# Mutating a nanobody against a putative glycosyltransferase

The target is a putative glycosyltransferase from Euphorbiaceae, possibly a single domain of it: MAASIPFISALFLLTLISQGHCQCDNVSNFIISQSQTGQKIANKTEWNVTIKNDCLCTRGEIKLDCTGFQNAENTDPSVLKVIGNECLINNGGVLHGFESFSFTYAWYTQFQFKAKDSSVECS

The starting nanobody, numbered sequentially like the target: QVQLQESGGGLVQAGGSLRLSCAASGSIISKLNTTWYRQAPGKQREWVATMSKAGDTDYASSVEGRFTLSRDNAKNTVYLQMNSLKPEDTAVYYCNLGGGFDDYWGQGTQVTVSS

The predicted pose of the binder on its target:
Amino acid sequence: MAASIPFISALFLLTLISQGHCQCDNVSNFIISQSQTGQKIANKTEWNVTIKNDCLCTRGEIKLDCTGFQNAENTDPSVLKVIGNECLINNGGVLHGFESFSFTYAWYTQFQFKAKDSSVECS
Amino acid sequence: QVQLQESGGGLVQAGGSLRLSCAASGSIISKLNTTWYRQAPGKQREWVATMSKAGDTDYASSVEGRFTLSRDNAKNTVYLQMNSLKPEDTAVYYCNLGGGFDDYWGQGTQVTVSS
Repeated sequence: MAASIPFISALFLLTLISQGHCQCDNVSNFIISQSQTGQKIANKTEWNVTIKNDCLCTRGEIKLDCTGFQNAENTDPSVLKVIGNECLINNGGVLHGFESFSFTYAWYTQFQFKAKDSSVECS
Repeated sequence: QVQLQESGGGLVQAGGSLRLSCAASGSIISKLNTTWYRQAPGKQREWVATMSKAGDTDYASSVEGRFTLSRDNAKNTVYLQMNSLKPEDTAVYYCNLGGGFDDYWGQGTQVTVSS
């Protein structure tokens, strides 16, 4: 009974190994966390959002899916710029391996961010 | 409680070499990512190089080819070998151990490169 690795499984393992030296793609390996700041802005809860690059490679032009995102505070566009259904963080600036960037927003409910795009530079 | 200690800084002439050490208490070096930063007076902290817990490395373009990371797990230490030093490498060098929610910093070691 299936004691040997199937050919399909071995091929997928080889594919994962060959991608291992560039350990992330344009959306993977971002850790997004949030906590309440303890402040309220116009009676809305303020959230601190931290985006961590959990990859060795430098990431730039980091964009989040912001479909349905609403914000009651005047967040500096160089920190978070809303462009249609995307948000550009850090004015497109880079996060080197394992670095973090944080911004705040305020709304009635917590918004669930996810990474949508980035550039990836591995040396 | 993790303690980090940088060492190996000093005064060196341009073109010279130094080896910085980042030593951690406990056996955690291989379990965390190690990053070197540097900060010159009046300037923002600058990323220099990173070694992942798996041992892979990445370098700032300003130091690539001149600086090399290595690690000795038995001594719980990461090394930054700095060759072909230039006056613009003058800074306080800081070691960071990070991963998940861990974030440990050393006190820094001064590197001064004279022309």

All structures and binding effects here are computed, not measured.

## S to D at position 52, D to Y at position 56, G to T at position 98

In the binder's CDR2, S52 rests against target F98 and D56 hydrogen-bonds to target Q23, while G98 in CDR3 has no lasting contact. Would these mutations be a predicted upgrade for binding?

Yes, an upgrade, and this candidate becomes the incumbent. D52 keeps the contact with target F98, T98 grazes that residue, and Y56 lies against target G20. An aromatic ring may cover this exposed backbone well, but no mutation can be credited separately.

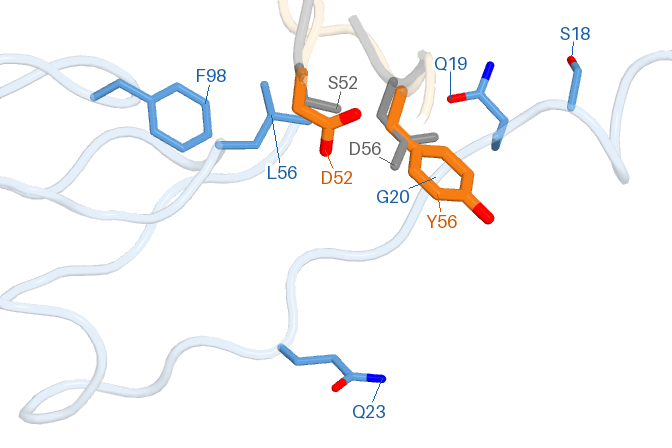
Positions 52 (S to D) and 56 (D to Y), old side chains gray and new orange, with target G20, Q23 and F98 in blue. Dashes in these pictures mark polar contacts in a single prediction; the text goes by what most predictions agree on, which may be fewer bonds.

## N to R at position 33, T to R at position 57, D to E at position 58

Binder N33, in CDR1, leans on target F98. In CDR2, T57 brushes target L56 and S123, while D58 packs against L56 and hydrogen-bonds to S123. What do these mutations do to the complex's predicted strength?

They weaken it greatly, leaving no reliable pose. All three side chains lengthen, so crowding is plausible.

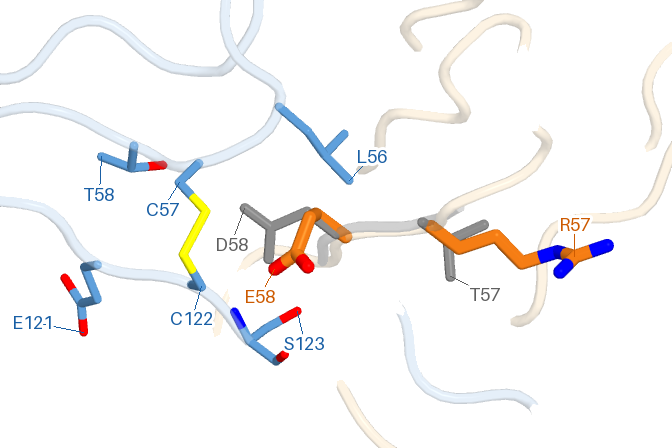
Positions 58 (D to E) and 57 (T to R), overlaid on the earlier pose near target L56 and S123.

## I to V at position 29

Binder I29, in CDR1, makes no lasting target contact. Does this candidate lose or gain predicted affinity relative to the incumbent?

Neither. V29 also stays clear, so losing a methyl group probably leaves the interface undisturbed.

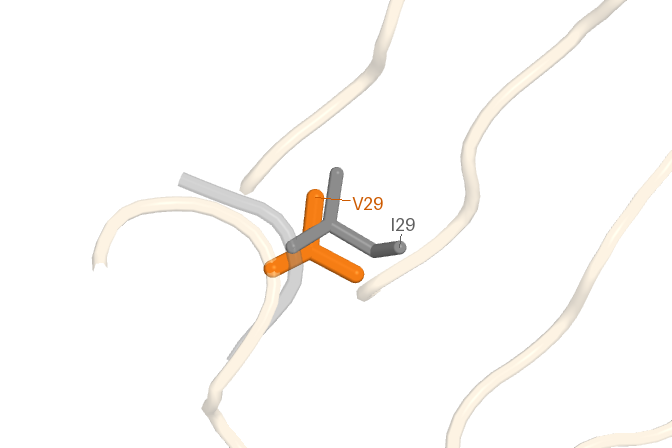
Position 29 (I to V), with no target residue close enough to draw.

## D to Y at position 58

Binder D58 touches target L56 and hydrogen-bonds to S123, including its backbone. What is the net effect of Y here on predicted binding?

A large net loss. The nanobody adopts a different pose, where Y58 hydrogen-bonds to target H21 and packs against H21, L56 and F98. The ring probably cannot fit the original arrangement, and its new contacts do not compensate.

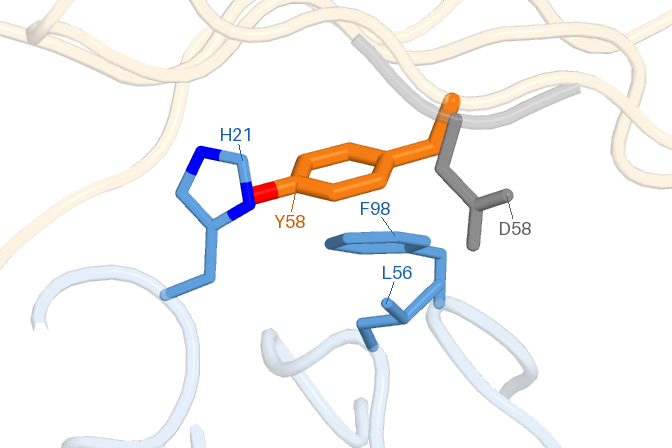
Position 58 (D to Y) near target H21, L56 and F98, with the old binder overlaid on the new pose.

## D to R at position 52

Binder D52 sits against target F98. Is this candidate predicted to bind better, worse or the same as the incumbent?

Much worse, with no dependable pose. Both S and D fit here, suggesting that R is too long, although its positive charge may also matter.

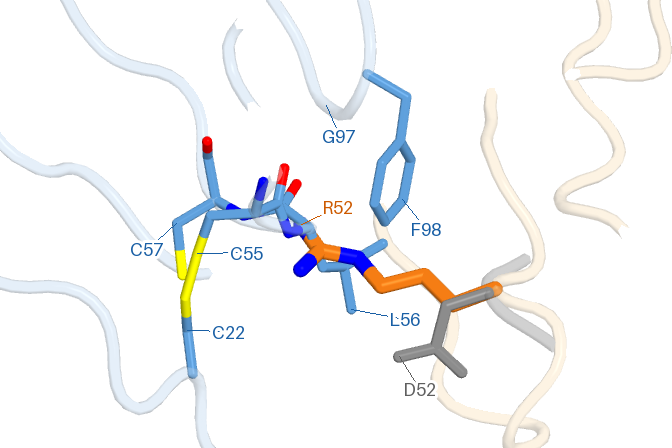
Position 52 (D to R), overlaid on the earlier pose near target L56, G97 and F98.

## N to M at position 33, T to L at position 57, T to I at position 98

Binder N33 packs against target F98, T98 grazes it, and T57 skims target L56 and S123. Would these swaps upgrade predicted binding?

No, they are a severe downgrade, and the model cannot place the binder confidently. Hydrophobic side chains might seem suited to target F98 and L56, but their extra bulk or lost polar groups may spoil the fit.

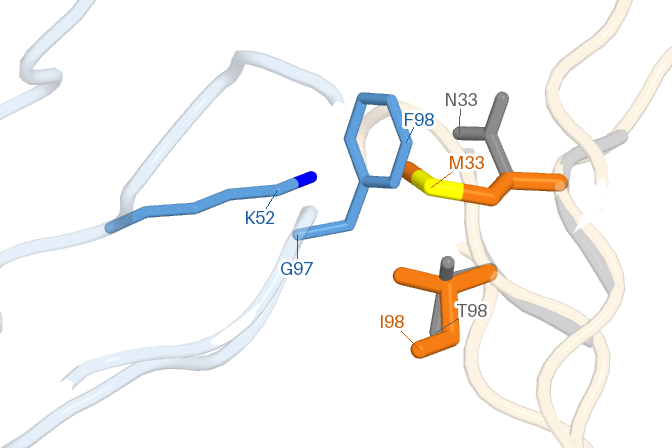
Positions 33 (N to M) and 98 (T to I), overlaid on the earlier pose near target K52, G97 and F98.

## N to W at position 33, T to Y at position 50, D to Y at position 58

Binder N33 contacts target F98, T50 in CDR2 contacts L56 and F98, and D58 contacts L56 and S123. What do three aromatic replacements do to the complex's modelled strength?

They weaken it sharply, and no trustworthy pose emerges. Y58 is already damaging alone, so this says little about the other two rings.

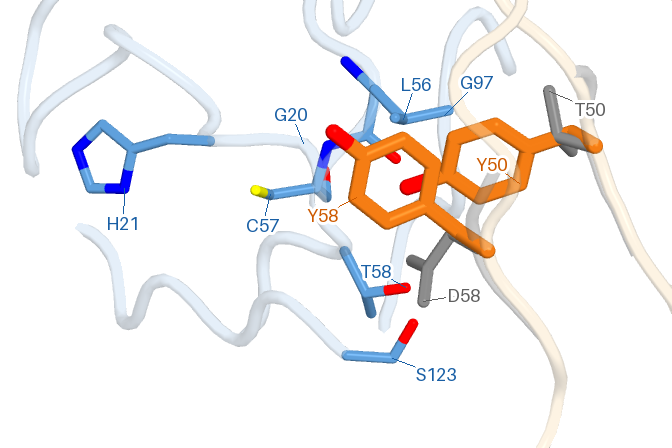
Positions 58 (D to Y) and 50 (T to Y), overlaid on the earlier pose near target H21, L56 and S123.

## T to L at position 50, T to S at position 57, G to E at position 100

Binder T50 rests on target L56 and F98, and T57 brushes L56 and S123. In CDR3, the backbone of G100 hydrogen-bonds to target K52. Does this candidate lose or gain predicted affinity?

It loses affinity. L50 adds target G97 to its contacts, S57 only skims L56, and E100 merely grazes K52. Binder G99 takes over the backbone bond to K52, and D52 gains contact with target L56. Added bulk at 50 or lost glycine flexibility at 100 could be responsible.

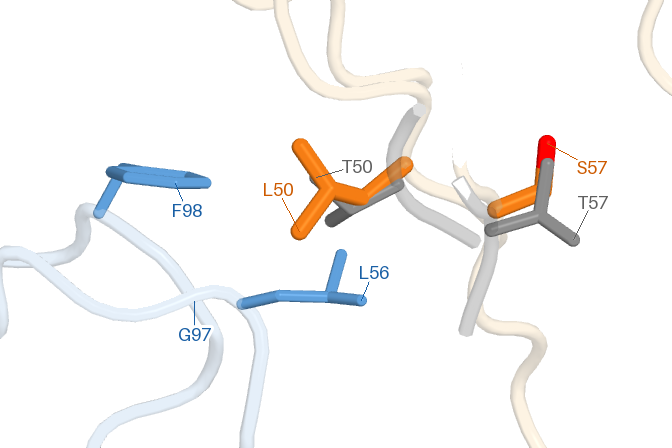
Positions 50 (T to L) and 57 (T to S), with target L56, G97 and F98.

## T to D at position 57, D to R at position 58, Y to D at position 59

In this CDR2 stretch, binder T57 and Y59 lightly touch target S123, T57 also brushes L56, and D58 engages both. What is the net effect on computed binding?

A heavy net loss, with no credible pose. The long R58 may crowd the site, though the rearranged charges or missing Y59 ring could contribute.

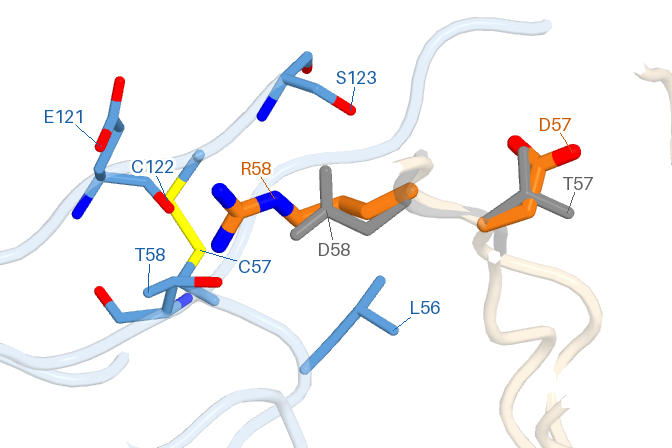
Positions 58 (D to R) and 57 (T to D), overlaid on the earlier pose near target L56, E121 and S123.

## D to A at position 58

Binder D58 lies against target L56 while hydrogen-bonding to S123. With A here, is predicted binding better, worse or the same?

About the same, so the incumbent stays. A58 keeps the L56 contact without the hydrogen bonds, which therefore seem dispensable. Since A is tolerated and Y is not, size probably matters more than charge here.

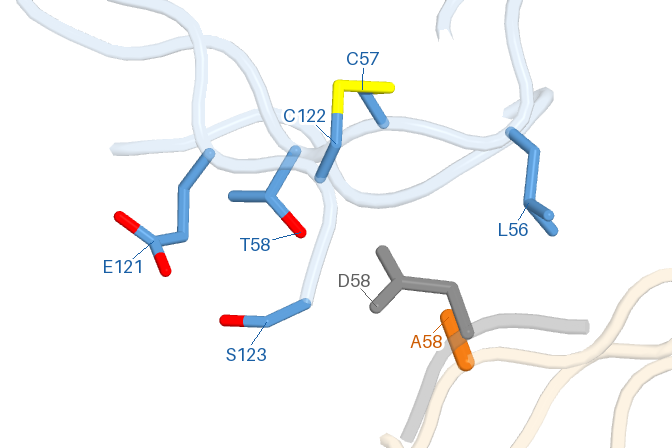
Position 58 (D to A), with target L56, C122 and S123.

## G to L at position 99

Binder G99, in CDR3, just reaches target K52. Would L be an upgrade for predicted binding?

Yes, an upgrade, making this the new incumbent. L99 itself has no lasting target contact, but binder F101 now packs against target T50 and K52. Replacing a flexible glycine may reshape the loop, presenting that ring to the threonine's methyl group and the lysine's hydrocarbon stem.

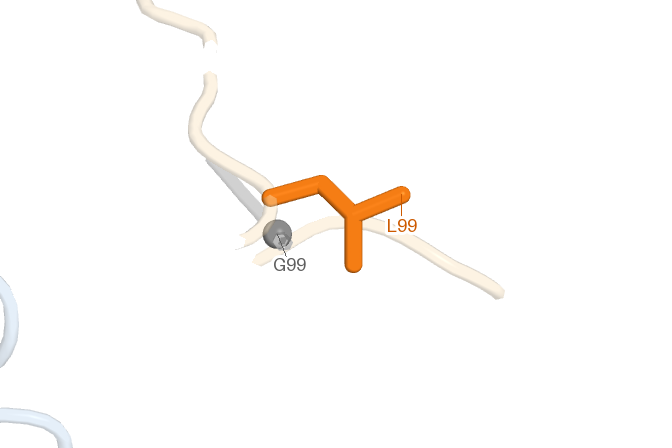
Position 99 (G to L), with no target residue within drawing range.

## I to T at position 28, K to L at position 31, T to S at position 34

None of these binder CDR1 residues touches the target consistently. What do the mutations do to the complex's expected strength?

Nothing notable. The replacements also stay off the target, which likely explains the tolerance.

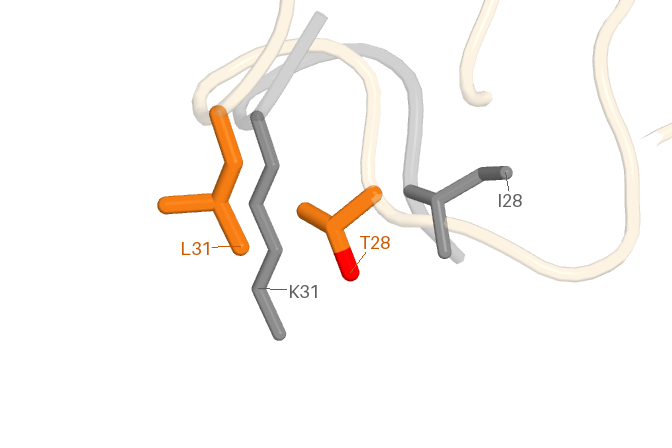
Positions 28 (I to T) and 31 (K to L), with no target residue near enough to show.

## T to F at position 50

Binder T50 nestles against target L56 and F98. Does F here lose or gain predicted affinity?

It loses a great deal, and the pose becomes uncertain. Despite the hydrophobic neighbours, there seems to be no room for a ring. The poorer candidates carrying L50 or Y50 fit that reading.

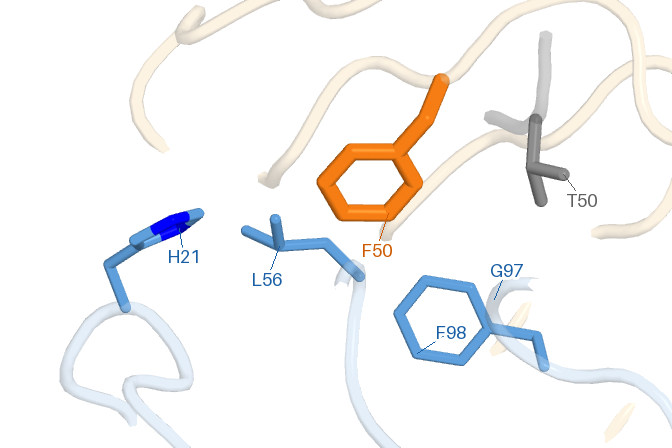
Position 50 (T to F), with target H21, L56, G97 and F98.

## K to L at position 31

Binder K31 has no steady partner on the target. What is this mutation's net effect on modelled binding?

Essentially none. L31 finds no partner either, and the positive charge appears unnecessary.

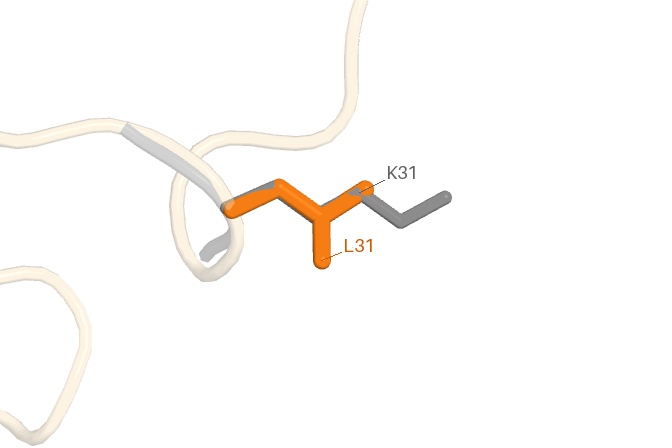
Position 31 (K to L), with no target residue close enough to appear.

## I to T at position 28, I to V at position 29, K to L at position 31

All three binder residues lie in CDR1 without lasting target contacts. Is the combination predicted to bind better, worse or the same as the incumbent?

About the same. No contacts appear at these positions, consistent with this stretch contributing little.

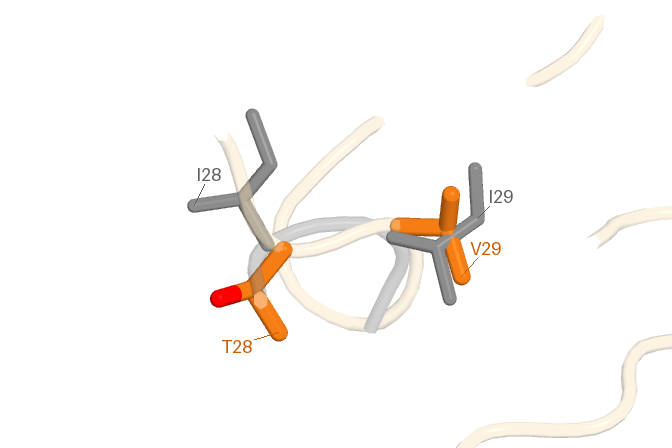
Positions 28 (I to T) and 29 (I to V), with the old binder overlaid on the new pose and no target residue drawn.

## A to Q at position 54

Binder A54, in CDR2, makes no consistent target contact. Would Q upgrade predicted binding?

No, it is more of a wash. Q54 gains no contact and probably faces solvent.

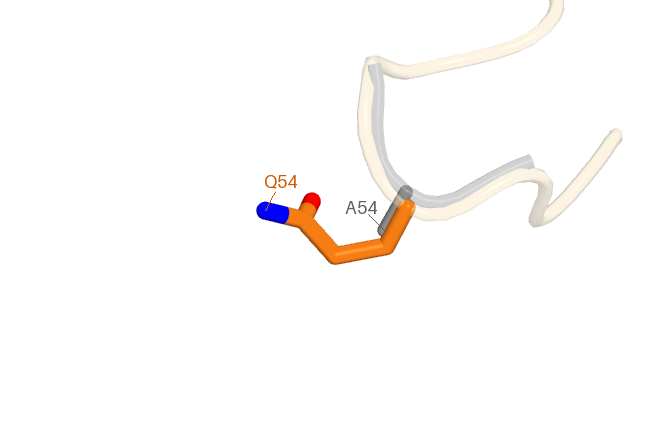
Position 54 (A to Q), with no target residue near enough to draw.

## What the target wants

The best design carries S to D at position 52, D to Y at position 56, G to T at position 98 and G to L at position 99. It is predicted to bind better than the start, with a confidently modelled interface.

Its sequence: QVQLQESGGGLVQAGGSLRLSCAASGSIISKLNTTWYRQAPGKQREWVATMDKAGYTDYASSVEGRFTLSRDNAKNTVYLQMNSLKPEDTAVYYCNLTLGFDDYWGQGTQVTVSS

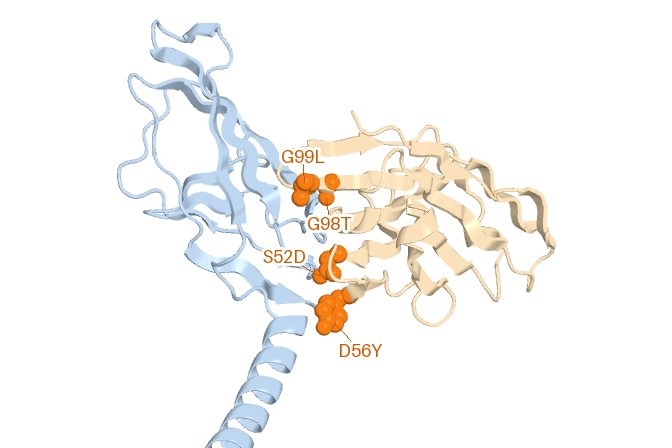
The whole final complex, target pale blue and binder pale orange, with side chains that differ from the start as orange spheres.

The predictions favor compact binder residues around target L56 and F98: T at 50, D at 52, and D or A at 58. Binder N33 also meets F98, though it is never mutated alone.

Aromatic binder residues serve around this centre. Y56 now packs against and hydrogen-bonds to target H21, while framework W47 meets target H96 and Y37 hydrogen-bonds to target E99. In CDR3, the predictions favor L99, apparently as indirect support, alongside G100, whose backbone bonds to target K52, and F101, which covers target I31, S33, T50 and K52.

The tested mutations at binder positions 28, 29, 31, 34 and 54 make little predicted difference. What the predictions disfavor most clearly is bulk at the centre: F at 50, R at 52 or Y at 58.